Interviewer: The target is a bacterial TerB family tellurite resistance protein: MNPLSNPLEGFSAEFYLATLSEVAHSDGLHPIEEELLRQQATSFGVNFDELPQVPHDLSQIPWATRVLVYRDALMLAYADHDVLSPQEVEYLGQLVNRMQLPDNVVSEIGTWVISYEKLLDGMMSLLEEPT

The starting nanobody, numbered sequentially along its chain, is: EVQLVESGGGLVQTGGSLRLSCTASGSINGSIGAGWYRQVPGTQYELVAGIIFGSVTIYEDSVKGRFTISRDNAKNTLYLQMNSLKPEDTGMYYCAGWVNEEDRLSWGQGTQVTVSS

The predicted pose of the binder on its target:
């Protein structure tokens, strides 16, 4: 763990949560997603019901923060199934443009998320008691 | 405005094959995504196959092992090879791809695939 990898450095907890909330609402808010985001808001001391609008131009926040915010937005959009809806693809593409993330970095983050989800699925299978 | 034109649909018997093509008038950004969607009558669009994150292929579970998506960047063309077709594969198939310059997903007009018993 690297404590200097705080995804909120240079990007407020409110803007981070607002971004993830926009992803969750892009094709309908799932109750489990909303509960997770509300728990994060409580942890950060943020009022989830008064989240600000995310600024359009995100190219000036620190590089590491842009990478981690995109990763988490992608993880939220992808985690419910192996398939991205058209609404999610549009939102994620617009987010990449607002952050000015290079194509190769976007591809590397996506590959990482897929690999992480596969590893997580493997562990979850081990946690299920055999019948 | 980038235009996508599908072709290759038609009527085929169960077990048959079709190859769909989608030609774009400009570049489609593969790092975000491009792919094929289908609409079965009375339902929403479902992703059939996609190329995301530059080169990663993804498939709906029901088509894995039977369909193959590929792309020819020199021709701005996306392909869907459909093998071992089943009546459940019947539907209107749409090509879609992210276009950076337009800040939106661009869609074709669709091509009909009909699989008879």
């Amino acid at each position: 763990m690297n404590p200097l990898s705080n995804p909120l450095e240079g990007f407020s907890a409110e803007f981070y949560l607002a971004t993830l909330s926009e992803v969750a609402h892009s094709d309908g808010l799932h109750p489990i997603e909303e509960e997770l985001l509300r728990q994060q808001a409580t942890s950060f001391g943020v009022n989830f019901d008064e989240l600000p609008q995310v600024p359009h131009d995100l190219s000036q926040i620190p590089w590491a923060t842009r990478v981690l915010v995109y990763r988490d937005a992608l993880m939220l959009a992808y985690a419910d199934h192996d398939v991205l809806s058209p609404q999610e693809v549009e939102y994620l593409g617009q987010l990449v443009n607002r952050m000015q993330l290079p194509d190769n970095v976007v591809s590397e983050i996506g590959t990482w998320v897929i690999s992480y989800e596969k590893l997580l699925d493997g562990m979850m299978s081990l946690l299920e008691e055999p019948t | 405005e980038v235009q996508l034109v599908e072709s290759g649909g038609g009527l085929v018997q169960t077990g048959g094959s079709l190859r769909l093509s989608c030609t774009a008038s400009g570049s489609i950004n593969g790092s975000i995504g491009a792919g094929w969607y289908r609409q079965v009558p009375g339902t929403q669009y479902e992703l059939v196959a996609g190329i995301i994150f530059g080169s990663v292929t993804i498939y709906e579970d029901s088509v894995k092992g039977r369909f193959t998506i590929s792309r020819d960047n020199a021709k701005n063309t996306l392909y869907l090879q459909m093998n071992s077709l089943k009546p459940e594969d019947t539907g209107m198939y749409y090509c879609a791809g992210w276009v950076n310059e337009e800040d939106r997903l661009s869609w074709g007009q669709g091509t009909q695939v009909t699989v008879s018993s």

Designer: All structures and binding effects here are predicted by computation, not measured.

Interviewer: The first trial is F53Y in the binder. Is that a gain, a loss or neutral for binding?

Designer: A predicted loss. Phe53, in CDR2, rests against the target's helical residues Leu74, Ser107, Gly110 and Ile114, with a backbone hydrogen bond to Ser107. Tyrosine yields no reliable bound structure. Its added hydroxyl may suit this largely nonpolar patch poorly, and the starting sequence remains the working design.

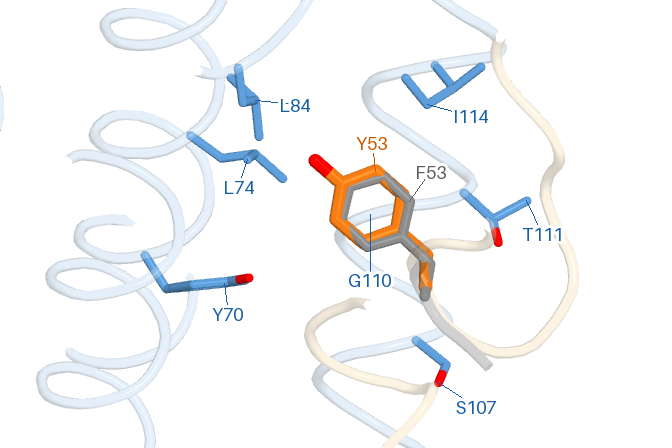
F53Y near target Leu74, Ser107, Gly110 and Ile114, with the old side chain gray, the new one orange and target residues blue. These views use one predicted model apiece and draw its polar contacts as dashes; some don't hold up in repeat predictions, and the text doesn't count them.

Interviewer: Tighter or looser binding after D103V?

Designer: Far looser, by prediction, so it is dropped. The binder's Asp103, in CDR3, touches target Gln94, makes a backbone hydrogen bond to it, and also bonds to target Asn97. The valine variant cannot be placed with confidence. A branched, nonpolar side chain is plausibly a poor partner for those amides.

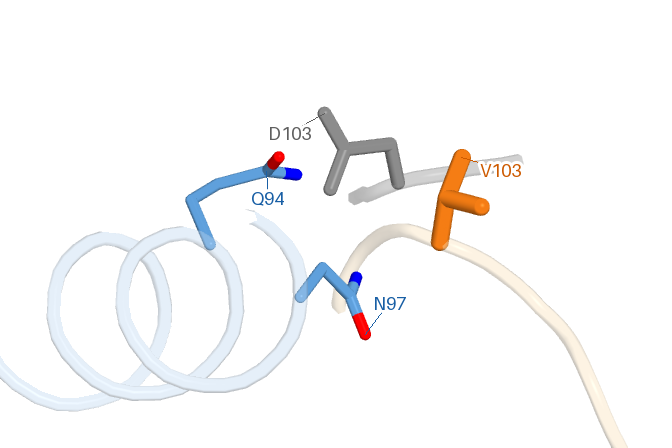
D103V beside target Gln94 and Asn97.

Interviewer: Is binding lower or higher after L105S?

Designer: Much lower in the prediction. The binder's Leu105, also in CDR3, lies against target Pro86 and Glu90 and makes a backbone hydrogen bond to Glu90. With serine, no convincing complex emerges. A small polar group probably cannot replace leucine's hydrocarbon surface, so leucine stays.

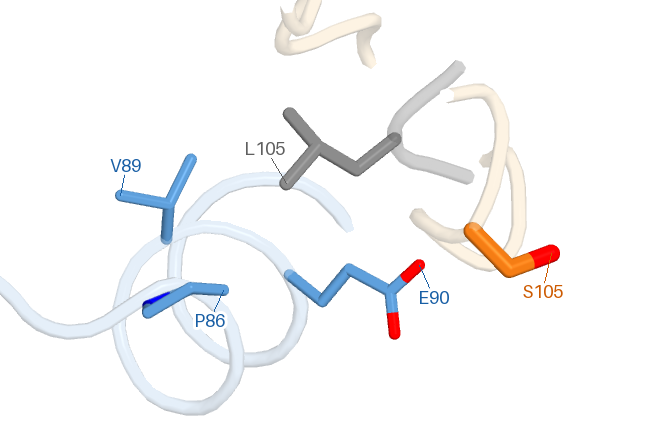
L105S overlaid on the earlier design's pose, near target Pro86, Val89 and Glu90.

Interviewer: Does L105G retain, exceed or fall short of the working design's binding?

Designer: It is predicted to fall far short, and is discarded. Glycine keeps a backbone that could bond to target Glu90, yet the binder finds no settled position. That suggests the leucine side chain itself matters, though glycine may also loosen the loop.

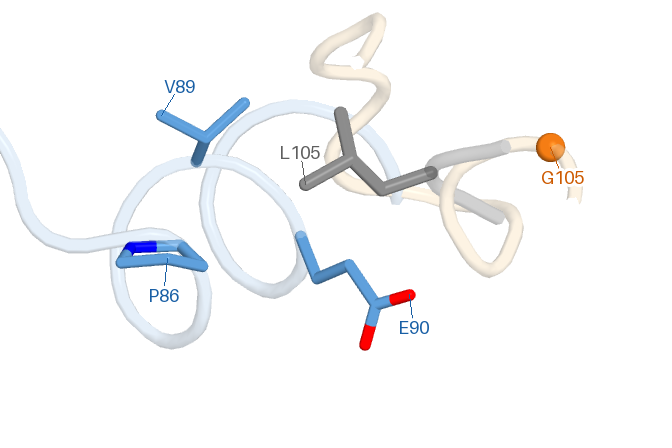
L105G overlaid on the earlier design's pose, near target Pro86, Val89 and Glu90.

Interviewer: What does R104Y+L105V do to the strength of the complex?

Designer: It greatly weakens the modelled complex, so neither mutation is kept. The binder's Arg104 only grazes target Glu90, and the variant's contacts are too uncertain to read. Valine is nonpolar but shorter than leucine, so it may not reach target Pro86 as well. The tyrosine could also be responsible.

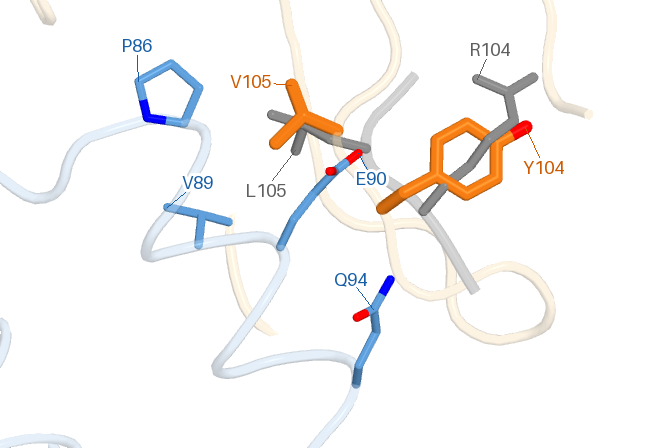
R104Y+L105V superimposed on the earlier design's pose, with target Pro86, Val89, Glu90 and Gln94.

Interviewer: How would you label N29D: gain, loss or neutral?

Designer: Neutral, as computed. The binder's Asn29, in CDR1, hydrogen-bonds to the target's Asp103, and aspartate replaces that bond with neighbouring negative charges. Meanwhile, binder Tyr45, Phe53 and Ile58 gain contacts with target Pro86, Leu84 and Tyr78, respectively. These may offset the repulsion, but the working design keeps Asn29.

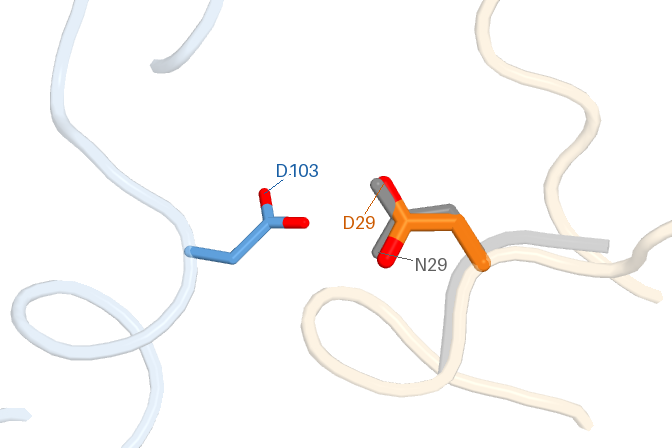
N29D beside the target's Asp103.

Interviewer: Tighter or looser after F53Y+G54R+D103R?

Designer: Looser, the prediction says, and the set is dropped. The binder's Gly54 only brushes target Ser107, so arginine adds bulk there, while D103R reverses the charge facing target Gln94 and Asn97. No dependable arrangement results. F53Y is unfavourable alone, but the arginines' effects cannot be separated.

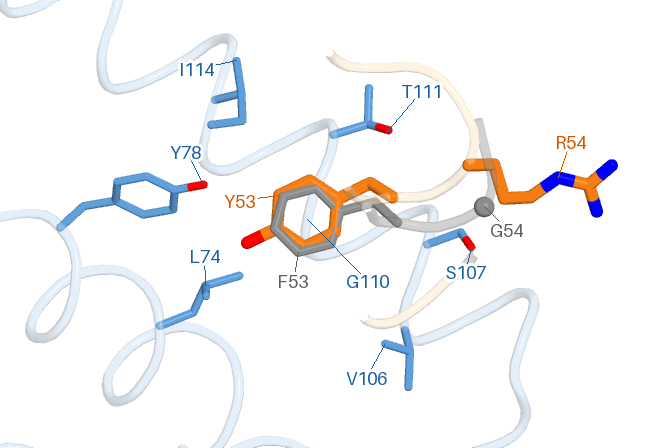
F53Y+G54R among target Leu74, Tyr78, Ser107 and Ile114.

Interviewer: Is binding lower or higher with L105T?

Designer: Predicted binding is far lower, so Leu105 stays. Its contacts with target Pro86 and Glu90 give way to an uncertain placement. Threonine is shorter, polar and branched near the backbone. Together with serine and glycine, it suggests that this spot needs leucine's nonpolar reach.

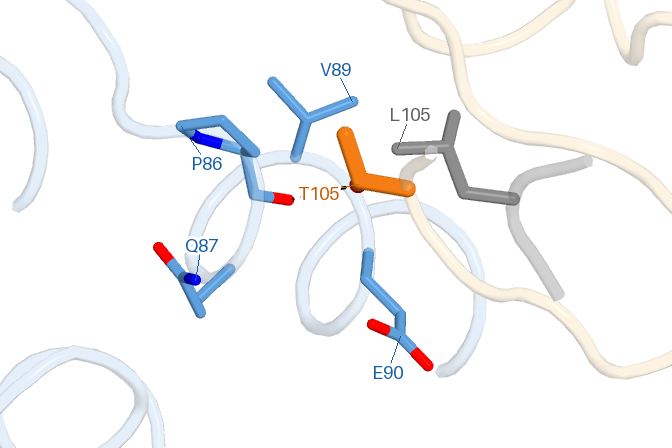
L105T near target Pro86, Gln87, Val89 and Glu90.

Interviewer: Does W98Y match, exceed or fall short of the working design?

Designer: It exceeds it in predicted binding. The binder's Trp98, in CDR3, lies along target Glu90, Gly93 and Gln94. Tyrosine preserves those contacts and adds hydrogen bonds to the target's Gln94 backbone and to Asn97, so a ring with a polar tip seems to suit this helix. Binder Arg104 also settles against Glu90, while Asn29 loses its bond to target Asp103. W98Y joins the working design.

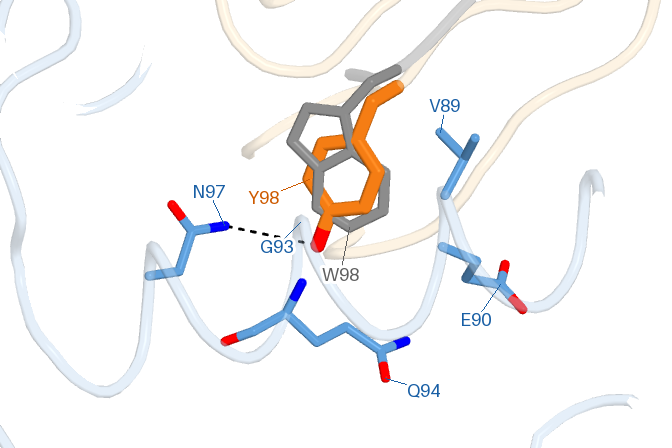
W98Y against target Glu90, Gly93, Gln94 and Asn97.

Interviewer: What does D103N do to the strength of that complex?

Designer: Nothing notable is predicted. Asparagine at binder position 103 keeps the hydrogen bonds to target Gln94 and Asn97, though it no longer presses against Gln94. The negative charge therefore looks dispensable when size and polarity are preserved. The working design is unchanged.

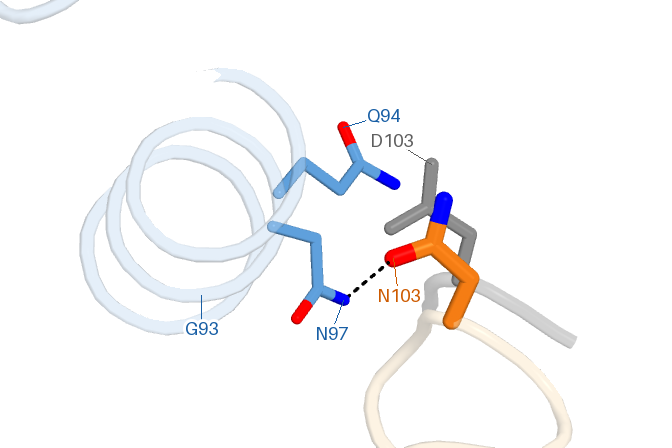
D103N near target Gly93, Gln94 and Asn97.

Interviewer: Gain, loss or neutral for S31A+G54S+D103N?

Designer: A predicted gain. In CDR1, Ala31 gives up serine's hydrogen bonds to the target's Asp103 backbone and Ser107, but still touches target Asp103 and Val106. The binder's new Ser54 bonds to Ser107, and Asn29 regains its bond to target Asp103. Binder Asn103 keeps only the backbone bond to target Gln94. Ser54 may be the better partner for Ser107, but no single mutation can take the credit. All three carry forward.

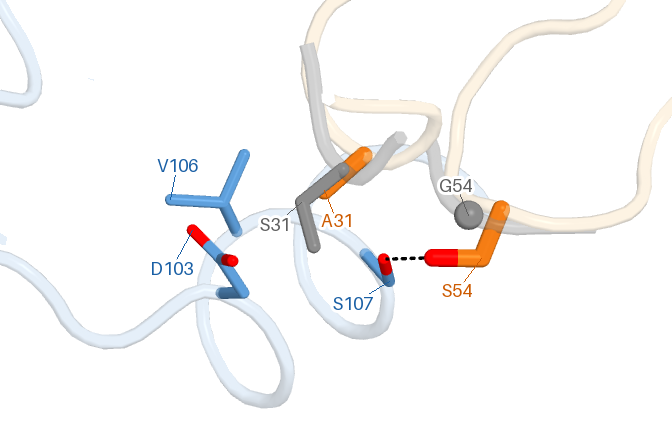
S31A+G54S beside target Asp103, Val106 and Ser107.

Interviewer: Tighter or looser with I32Q+I52W+L105H?

Designer: Far looser, as modelled, so none is kept. The binder's Ile32 sits against target Gly93 and Val96, while Ile52 hardly reaches target Tyr78. The variant has no trustworthy binding geometry. More polar residues at binder positions 32 and 105 may spoil nonpolar contacts, and tryptophan may crowd the site, but these effects are entangled.

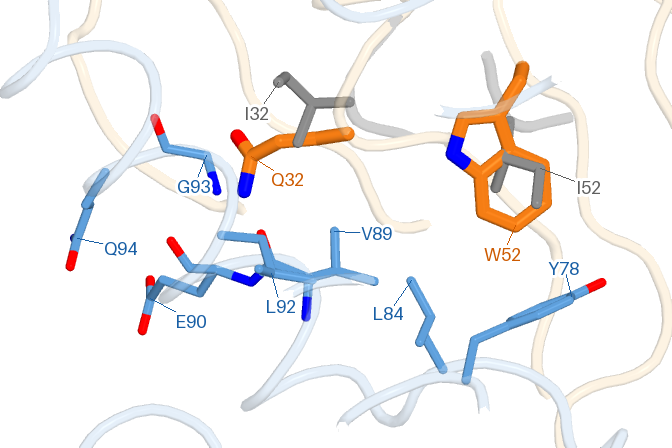
I32Q+I52W overlaid on the earlier design's pose, with target Tyr78, Leu84, Val89 and Gly93.

Interviewer: Is binding lower or higher after G30L+E101S?

Designer: Higher, by prediction, and both enter the working design. Neither binder position, in CDR1 and CDR3 respectively, touches the target consistently before or after. Binder Tyr98 even loses a hydrogen bond to the backbone of target Gly93. The contacts do not explain this result.

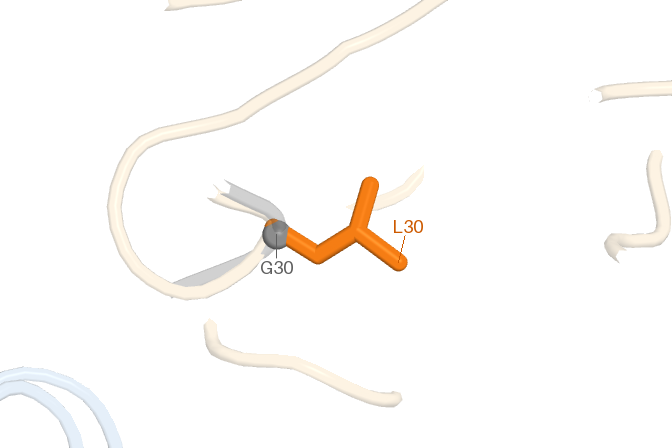
G30L, with no target residue close enough to be drawn.

Interviewer: Does A31T+F53L+V56I retain, exceed or fall short of the working design's binding?

Designer: It falls far short in the prediction and is set aside. Binder Phe53 touches target Leu74, Gly110 and Ile114, whereas leucine reaches only Gly110. Binder Ile56 loses valine's contact with Ile114, Thr31 trades target Asp103 for Ser107 while keeping Val106, and Ser54 loses its bond to Ser107. CDR2 appears to lose much of its grip, though no one mutation can be blamed.

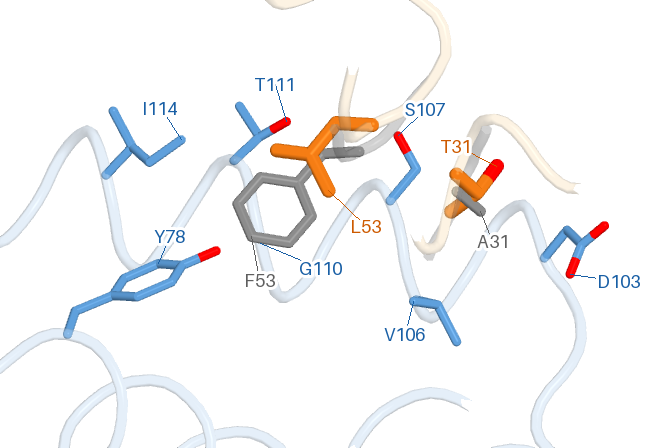
A31T+F53L near target Asp103, Val106, Ser107, Gly110 and Ile114.

Interviewer: What does I32Y+Y98R+R104Q do to the strength of the complex?

Designer: It is expected to weaken it greatly, so the working design stands. Binder Ile32 and Tyr98 both lie against the target helix around Gly93, while Arg104 only skims Glu90 and Gln94. No clear binding mode survives. A larger ring at 32 and a flexible, charged chain at 98 may both fit poorly, but neither is isolated here.

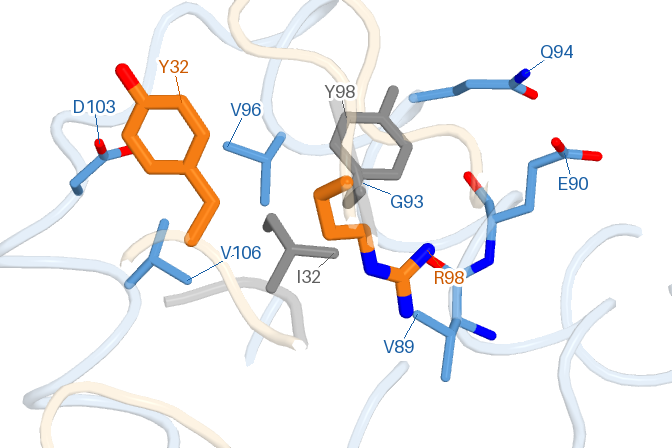
I32Y+Y98R superimposed on the earlier design's pose, with target Glu90, Gly93, Gln94 and Val96.

Interviewer: Which design is best overall?

Designer: The one carrying G30L+S31A+G54S+W98Y+E101S+D103N. It is predicted to bind far better than the start, with moderate confidence in its interface. Its sequence is: EVQLVESGGGLVQTGGSLRLSCTASGSINLAIGAGWYRQVPGTQYELVAGIIFSSVTIYEDSVKGRFTISRDNAKNTLYLQMNSLKPEDTGMYYCAGYVNSENRLSWGQGTQVTVSS

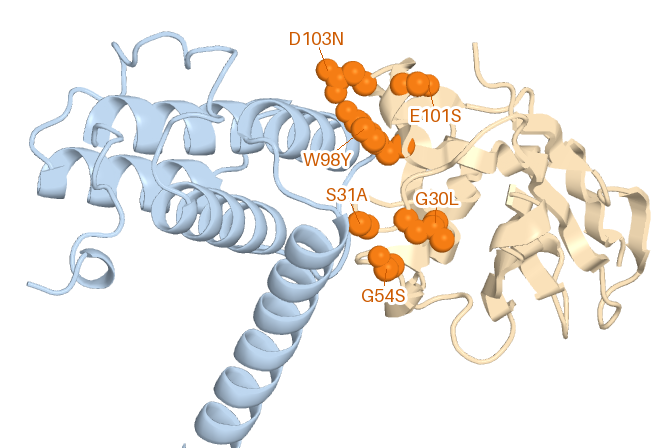
The final complex, with the target pale blue, the binder pale orange and side chains that differ from the start as orange spheres.

Interviewer: What does this target want from a binder?

Designer: The predictions favour well-fitted nonpolar contacts along its helices: binder Leu105 against target Pro86 and Glu90, Phe53 against Leu74, Gly110 and Ile114, and Ile32 against Gly93 and Val96. Binder Val56 also meets Ile114, while framework Tyr37 and Trp107 cover Pro86 and Leu47 meets Val83. At binder position 98, they prefer tyrosine, which combines a ring with hydrogen bonding.

Around these, they favour compact side chains: asparagine or aspartate at binder position 103 facing target Gln94, Ser54 facing Ser107, and Ala31 and Asn29 by the target's Asp103. Ala31 and Ser54, like Leu30 and Ser101, are supported only in combination.

They argue against small or polar residues at binder position 105, tyrosine at 53 and valine at 103. With less certainty, they also discourage replacing Ile32 or giving up the rings at 53 and 98.